Substitutions in a nanobody designed against a DUF1871 family protein

The nanobody covered a largely acidic surface of a DUF1871 family protein from Bacillaceae. There, a stretch of helix and loop presented leucine and methionine side chains among carboxylates, and a second loop contributed an arginine.

Target sequence: MEKGAIYTHFPQGCVLIAYKEEINMERSANNVVTKHVNNWDPELLLEMGAPDDEYEFEIERITKEISRCQDEIEVAEVIKDIFDDSFGRDFPLEECLEIAKKIWVNLHN

Starting nanobody sequence: QVQLQESGGGLVQAGGSLRLSCAASGSTVSDYAMDWDRQAPGKQRELVATILRGGRTYYADSVKGRFTISRDNAKNTVYLQMNSLKPEDTAVYYCNARDFLSSRNVYNYWGQGTQVTVSS

The predicted pose of the binder on its target:
Amino acid sequence: MEKGAIYTHFPQGCVLIAYKEEINMERSANNVVTKHVNNWDPELLLEMGAPDDEYEFEIERITKEISRCQDEIEVAEVIKDIFDDSFGRDFPLEECLEIAKKIWVNLHN
Amino acid sequence: QVQLQESGGGLVQAGGSLRLSCAASGSTVSDYAMDWDRQAPGKQRELVATILRGGRTYYADSVKGRFTISRDNAKNTVYLQMNSLKPEDTAVYYCNARDFLSSRNVYNYWGQGTQVTVSS
Repeated sequence: MEKGAIYTHFPQGCVLIAYKEEINMERSANNVVTKHVNNWDPELLLEMGAPDDEYEFEIERITKEISRCQDEIEVAEVIKDIFDDSFGRDFPLEECLEIAKKIWVNLHN
Repeated sequence: QVQLQESGGGLVQAGGSLRLSCAASGSTVSDYAMDWDRQAPGKQRELVATILRGGRTYYADSVKGRFTISRDNAKNTVYLQMNSLKPEDTAVYYCNARDFLSSRNVYNYWGQGTQVTVSS
């Protein structure tokens, strides 16, 4: 298999295509989560002048879990669990739900 | 580098007011984002209010309209004016200075806390 190539041969081509589709879906979800987490900026880090990748650890964790979420409420719970853990603070579920709704709509539009 | 000492906590009846002070030494408060956090028994710590280096302020929804954070640079002190206090405001209140220049390795400088107890 050549680097960056997609082969359509049986059955290795089918496996490779599925693997690439999985990577592309994760990248797209990561972009959506990044947009809405950075706009939310609940620790005011970006407002204080931090670079745009300041929340990348939380964003990666959210992105890995989001494919298993069945609705925006589960997305909100994932966001809350990860941010509570990362910052040692209580992030209200209602606030996380506002962000989760935006993410959910963008992923399932 | 910066040392923080909270004061002004105590026992107060519901509907009452308190002003907390956070006196700083070793550095100037205006060089930091300054937070008030609180932690009630058996609960996680929550952010209450923030004043940024430029003076912009932020509040938790639970305290908006009742609490005011302010800074007196001449006294090197940050205040939390707490009005219309409720029993659910009962907690240890902590002052925190966040080092803006170390955002990827955020340094937090915490005070030791001051107890606020609101009786019904």

Numbering is sequential along each chain and follows no antibody scheme. Initially, the binder's CDR loops lay over the target segment from Glu43 to Glu54, while binder Asp35 and Asp37 formed salt bridges with target Arg89. All structures, and every verdict on whether binding rose, fell or held, came from computation and not from experiment. Each mutant was made from the best design so far, the incumbent, and compared with it. All substitutions were in the binder.

(1) A33V was predicted to diminish binding. Ala33 in CDR1 had packed against target Met48, and with valine the complex could not be modelled reliably. The site may have had too little room for a branched side chain. Alanine was retained.

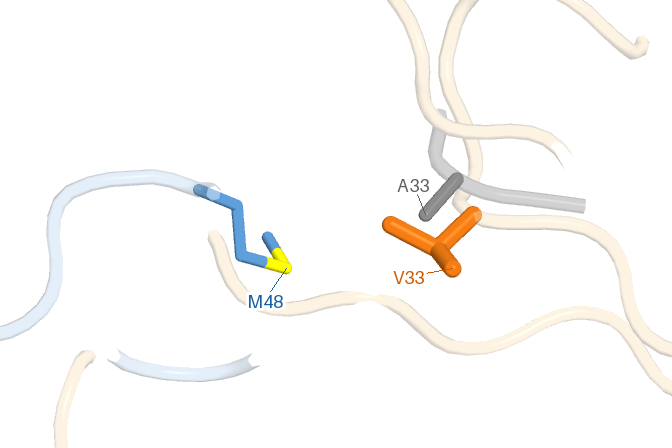
A33V beside target Met48, with the old side chain in gray, the new one in orange and target residues in blue. In every panel, a dashed line is a polar contact in that particular model; a bond that most other predictions lack is treated as absent in the text.

(2) R104S was predicted to be damaging and was discarded. Arg104 in CDR3 had formed a salt bridge with target Asp53, whereas the mutant had no dependable binding mode. Serine is short and neutral, so the loss of both reach and positive charge beside an acidic patch was a plausible cause.

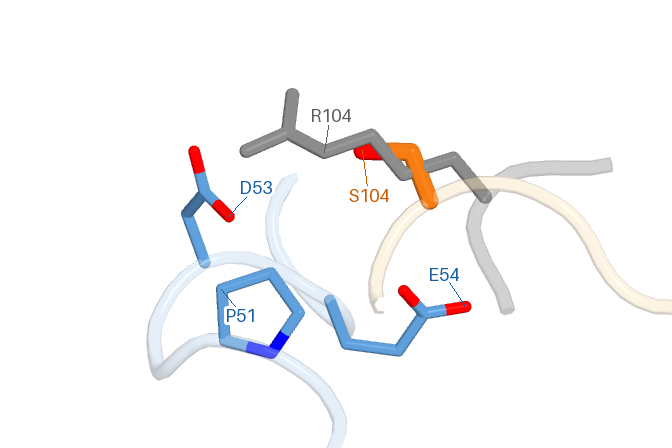
R104S laid onto the earlier design's pose, near target Pro51, Asp53 and Glu54.

(3) S103T was predicted to be tolerated, leaving binding about the same. Ser103 in CDR3 had only grazed target Ala50, Pro51 and Glu54, and threonine grazed Glu54 alone. The extra methyl group apparently found little to pack against, and the incumbent stood.

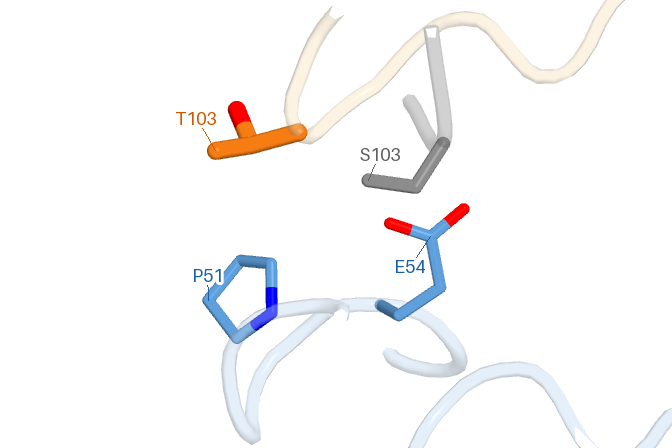
S103T near target Pro51 and Glu54, with the old binder laid onto the new pose.

(4) D35H+R98K was predicted to diminish binding sharply and was rejected. Asp35 in CDR1 had paired with target Arg89, and Arg98 in CDR3 had hydrogen-bonded to the backbone of target Glu43. Histidine lacks the negative charge, and lysine keeps the positive charge without arginine's broad array of hydrogen-bond donors. Either could have explained why the mutant's placement became uncertain.

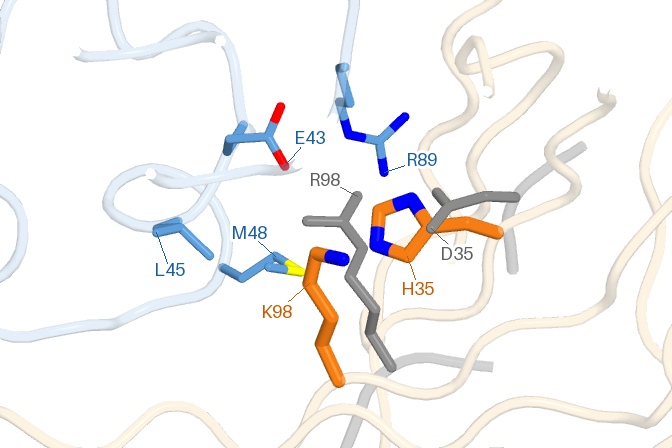
D35H+R98K with target Glu43, Leu45, Met48 and Arg89.

(5) For N96Y+R104N, the predicted effect was damaging, and neither substitution was kept. Asn96, at the base of CDR3, had been in marginal contact with target Arg89. No trustworthy complex emerged. Removing Arg104's salt bridge to target Asp53 may have sufficed, as in mutant 2, leaving the effect of the bulky tyrosine unknown.

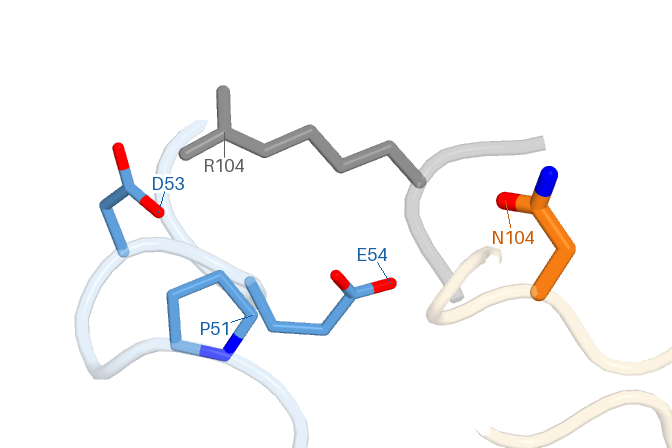
R104N laid onto the earlier design's pose, near target Pro51, Asp53 and Glu54.

(6) Y58R was predicted to diminish binding, so tyrosine stayed. Tyr58 in CDR2 had rested against target Leu44 and Glu47. Although arginine could in principle pair with the glutamate, the mutant could not be positioned with confidence. A flat ring probably suited this spot better than a flexible, charged chain.

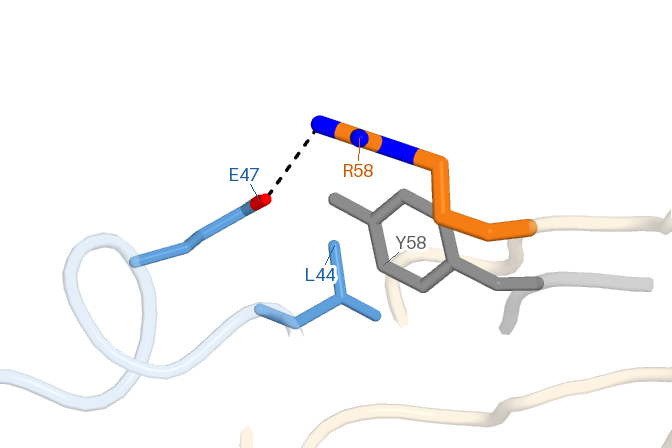
Y58R beside target Leu44 and Glu47.

(7) L52R+Y58G was predicted to be severely damaging and was dropped. These two CDR2 residues had together covered target Leu44, Glu47 and Met48, and the mutant lacked a credible docking arrangement. Glycine removed the ring, while arginine put a charge in place of a nonpolar contact. Their separate costs were unresolved.

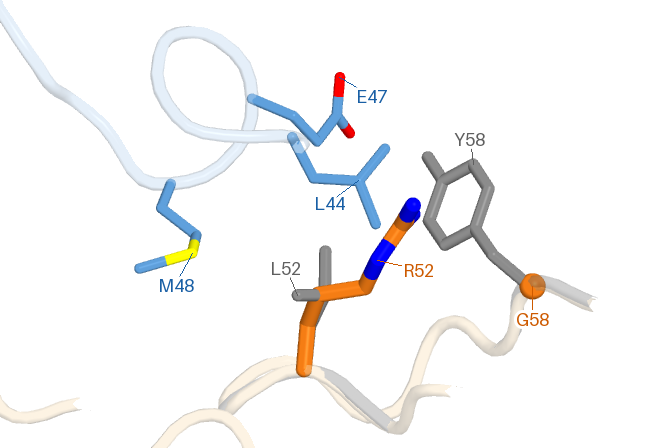
L52R+Y58G laid onto the earlier design's pose, with target Leu44, Glu47 and Met48.

(8) With F100S+V106T, predicted binding diminished, and the incumbent remained. In CDR3, Phe100 had packed against target Met48 and Gly49, and Val106 had brushed target Leu45. Both replacements brought hydroxyl groups to a nonpolar patch, and the modelled complex became unreliable. Loss of the larger phenylalanine contact may have mattered more, but it was not tested alone.

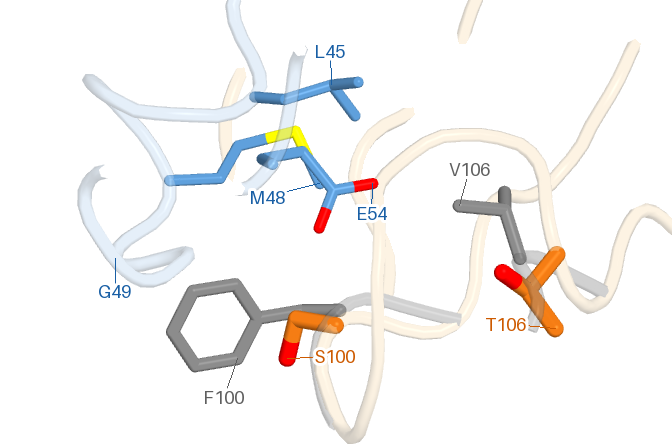
F100S+V106T laid onto the earlier design's pose, with target Leu45, Met48, Gly49 and Glu54.

(9) R98N+V106Y was predicted to diminish binding greatly and was set aside. No well-defined complex was obtained. Asparagine may have been too short to reproduce Arg98's hydrogen bond to the backbone of target Glu43, or tyrosine too large to replace Val106 beside target Leu45.

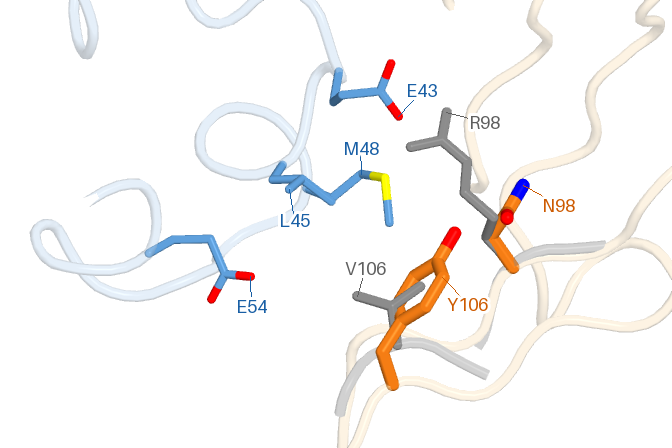
R98N+V106Y laid onto the earlier design's pose, with target Glu43, Leu45, Met48 and Glu54.

(10) L52S was predicted to be severely damaging, and leucine was kept. Leu52 had packed against target Glu47 and Met48, and this substitution alone left the binder without a convincing position. The result suggested that the site needed nonpolar bulk, which a small, polar serine could not supply.

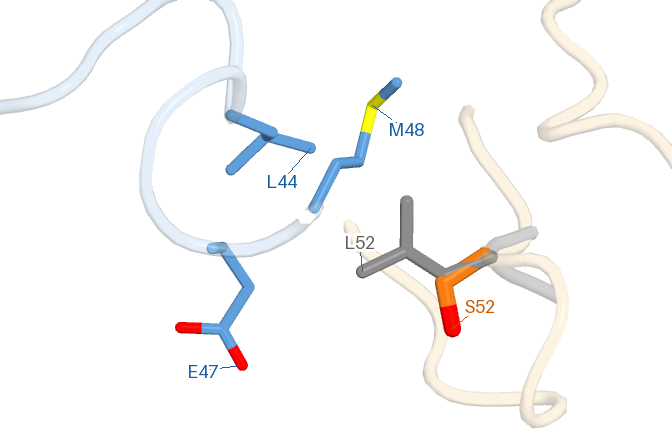
L52S laid onto the earlier design's pose, with target Leu44, Glu47 and Met48.

(11) R104I was predicted to diminish binding markedly and was not adopted. Isoleucine could not reproduce the salt bridge to target Asp53, and the binding mode became uncertain. The predicted loss exceeded that with serine, perhaps because a branched hydrocarbon was an even poorer neighbour for carboxylates.

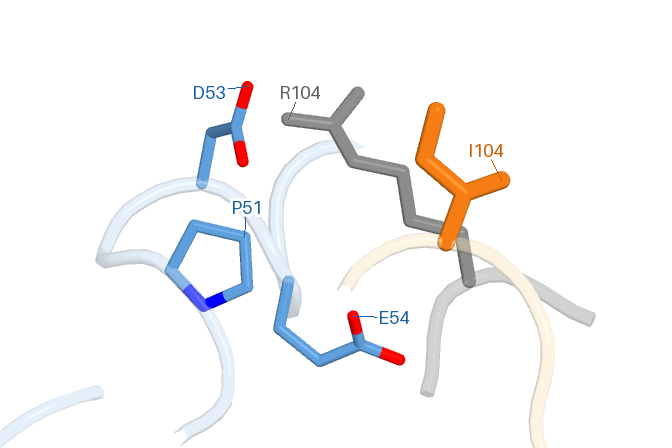
R104I laid onto the earlier design's pose, near target Pro51, Asp53 and Glu54.

(12) F100W+S103V was predicted to boost binding and became the incumbent. Trp100 kept the phenylalanine's contacts with target Met48 and Gly49 and extended them to Leu45, Ala50 and Pro51. Val103 packed against target Leu45, where serine had made only glancing contacts nearby. Binder Arg104 also gained salt bridges with target Glu54 and Glu58 and packing against Phe87. Broader nonpolar coverage probably helped, although neither substitution could be credited alone.

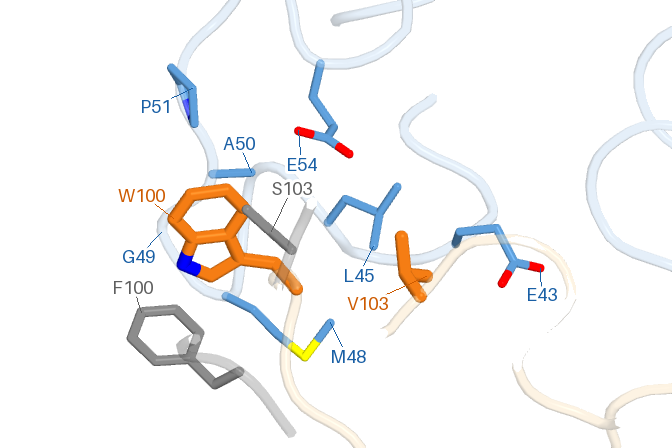
F100W+S103V with target Leu45, Met48, Gly49, Ala50, Pro51 and Glu54, the old binder laid onto the new pose.

(13) D99Y was predicted to be advantageous and was carried forward. Asp99 in CDR3 had scarcely reached target Met48, and tyrosine made no persistent target contact. Instead, its neighbours shifted: Arg98 packed against target Met48, Trp100 hydrogen-bonded to target Glu54, and Val103 moved from target Leu45 to Pro51. Binder Arg104 lost its salt bridges to Glu54 and Glu58. The benefit was presumably indirect, through a reshaped loop or the removal of negative charge near an acidic surface.

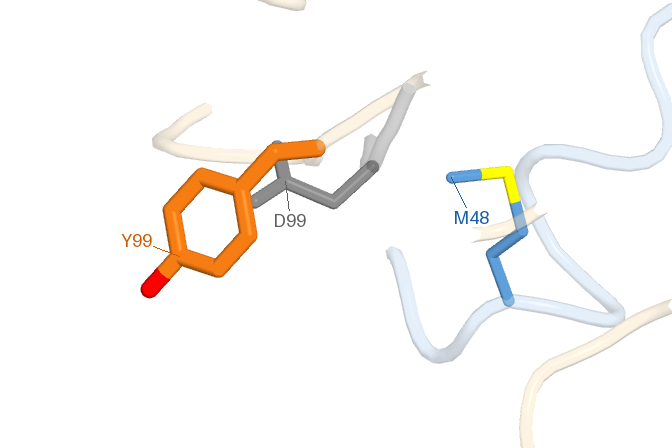
D99Y near target Met48.

(14) For D35N+L52R, a large loss of binding was predicted, and the incumbent was unchanged. Asparagine preserved the size of Asp35 but not the charge that had paired with target Arg89. Arginine again displaced Leu52, which in the incumbent packed against target Glu47. The mutant could not be docked reliably, and either substitution could have been responsible.

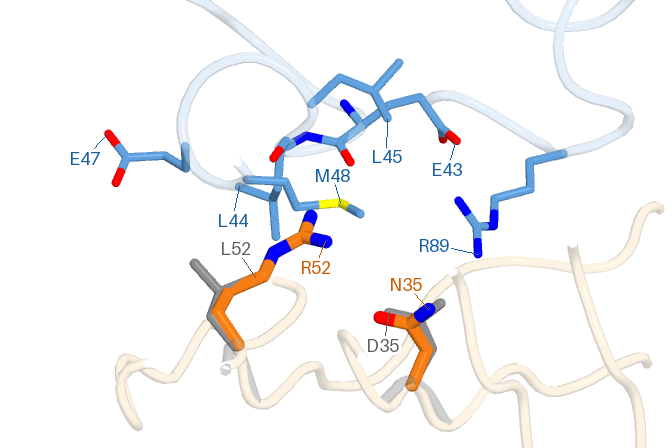
D35N+L52R laid onto the earlier design's pose, with target Leu44, Glu47, Met48 and Arg89.

(15) Y58L+V106P was predicted to be highly damaging and was discarded. In the incumbent, Tyr58 packed against target Leu44 and Glu47 and also hydrogen-bonded to Glu47. Leucine offered neither a ring nor a polar group, while proline may have distorted CDR3 near target Leu45. The model did not settle on a dependable complex.

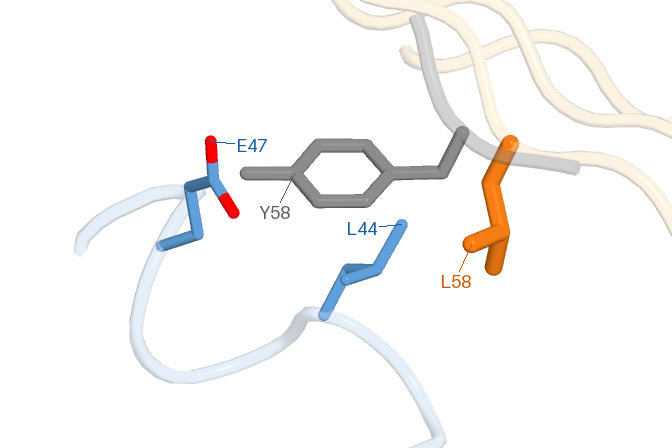
Y58L beside target Leu44 and Glu47.

(16) A33L+Y58F was predicted to diminish binding substantially and was rejected. Phenylalanine kept the ring of Tyr58 but lacked the hydroxyl for bonding to target Glu47. Leucine added bulk against target Met48, where even valine had been unfavorable. The binder's placement was doubtful, and the result did not isolate the hydroxyl's value.

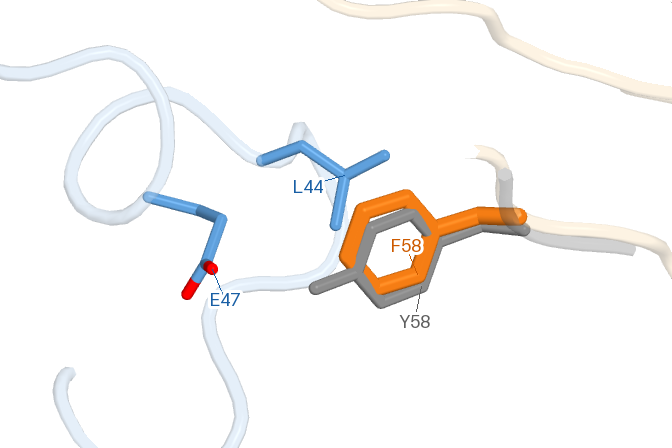
Y58F beside target Leu44 and Glu47.

(17) With L52A+V106N, the predicted damage was severe, and neither substitution was retained. Alanine shortened the side chain that had packed against target Glu47, and asparagine placed a polar amide near target Leu45. The absence of a reliable complex was consistent with the need for leucine's bulk inferred from mutant 10, although V106N may have contributed.

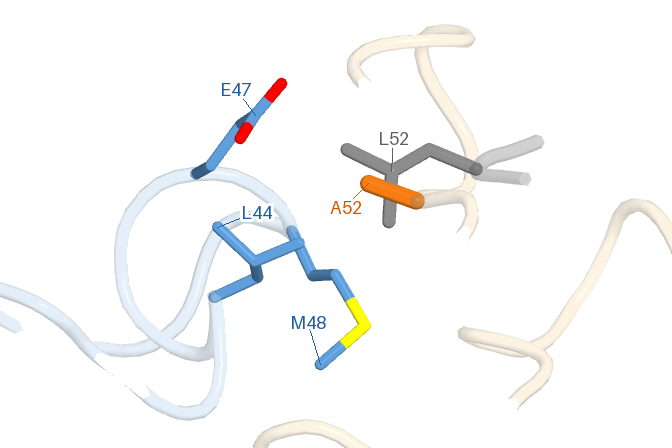
L52A near target Leu44, Glu47 and Met48.

(18) R56P+Y58H was predicted to boost binding and became the incumbent. His58 preserved the tyrosine's packing against target Leu44 and Glu47 and its hydrogen bond to Glu47. Pro56 in CDR2 gave up the arginine's salt bridge with Glu47 and made only slight contact, so that bridge appeared dispensable. The contacts did not explain the gain; proline may have stiffened the loop, but the substitutions were not tested separately.

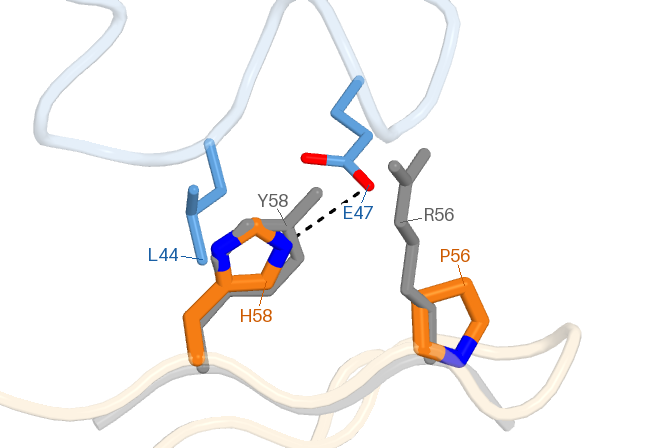
R56P+Y58H beside target Leu44 and Glu47.

(19) N96E+R104I was predicted to diminish binding sharply and was not kept. Glu96 formed a salt bridge with target Arg89, which asparagine had only skimmed. However, Arg104 had made a backbone hydrogen bond to target Glu54 and packed against Phe57, whereas Ile104 held no lasting contact. Binder Val103 also lost its packing against Glu54. Given mutant 11, R104I was the likelier cause, and the new bridge did not compensate.

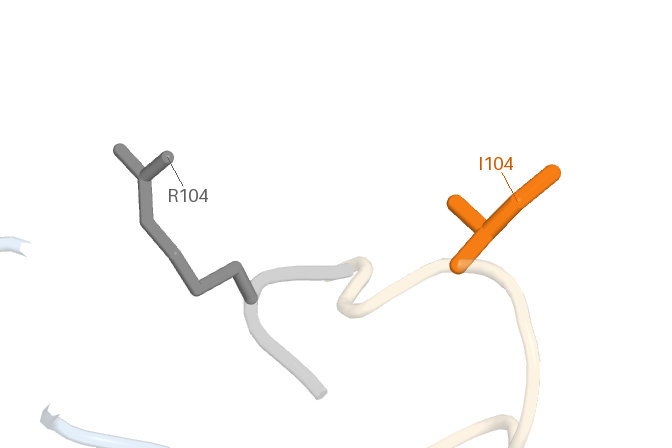
R104I, with the old binder laid onto the new pose and no target residue close enough to be drawn.

The best design was mutant 18, which carried R56P+Y58H+D99Y+F100W+S103V. It was predicted to bind far better than the starting nanobody, and its interface was modelled with confidence.

Final nanobody sequence: QVQLQESGGGLVQAGGSLRLSCAASGSTVSDYAMDWDRQAPGKQRELVATILRGGPTHYADSVKGRFTISRDNAKNTVYLQMNSLKPEDTAVYYCNARYWLSVRNVYNYWGQGTQVTVSS

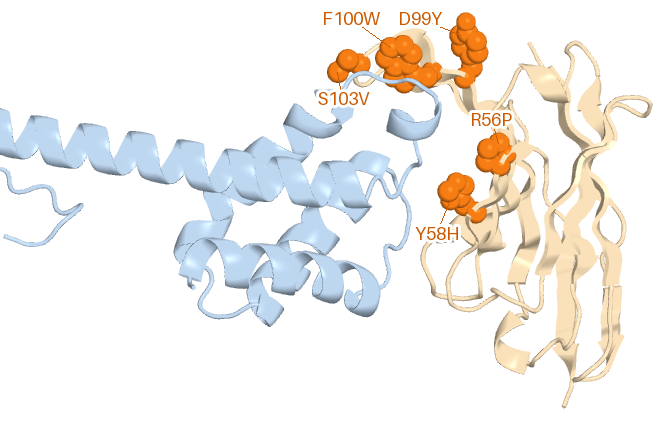
The whole final complex, with the target in pale blue, the binder in pale orange and the side chains that differ from the start as orange spheres.

Overall, the predictions favored close packing over the target segment from Leu44 to Pro51, supported by polar contacts on either side. Against target Leu44, Glu47 and Met48, they favored a small binder residue at 33, leucine at 52 and a hydrogen-bonding ring at 58, best of all histidine combined with Pro56. In CDR3, they favored Trp100 together with Val103 around target Pro51 and Glu54, and tyrosine over aspartate at the noncontacting position 99. Arginine was preferred at binder position 104, near target Asp53, Glu54 and Phe57, although its partners varied between models. The best design also kept Arg98 against the backbone of target Glu43, Val106 against target Leu45, and Asp35 and Asp37 paired with target Arg89. Positions 35, 98 and 106 had been changed only in double mutants, and 37 not at all, so their individual importance was less certain.

The predictions argued against enlarging Ala33, shrinking Leu52, placing arginine at 52 or 58, and replacing Arg104 with a shorter, neutral side chain. They also cautioned against judging a design by its salt bridges alone, since one mutant improved while losing a bridge and another deteriorated while gaining one.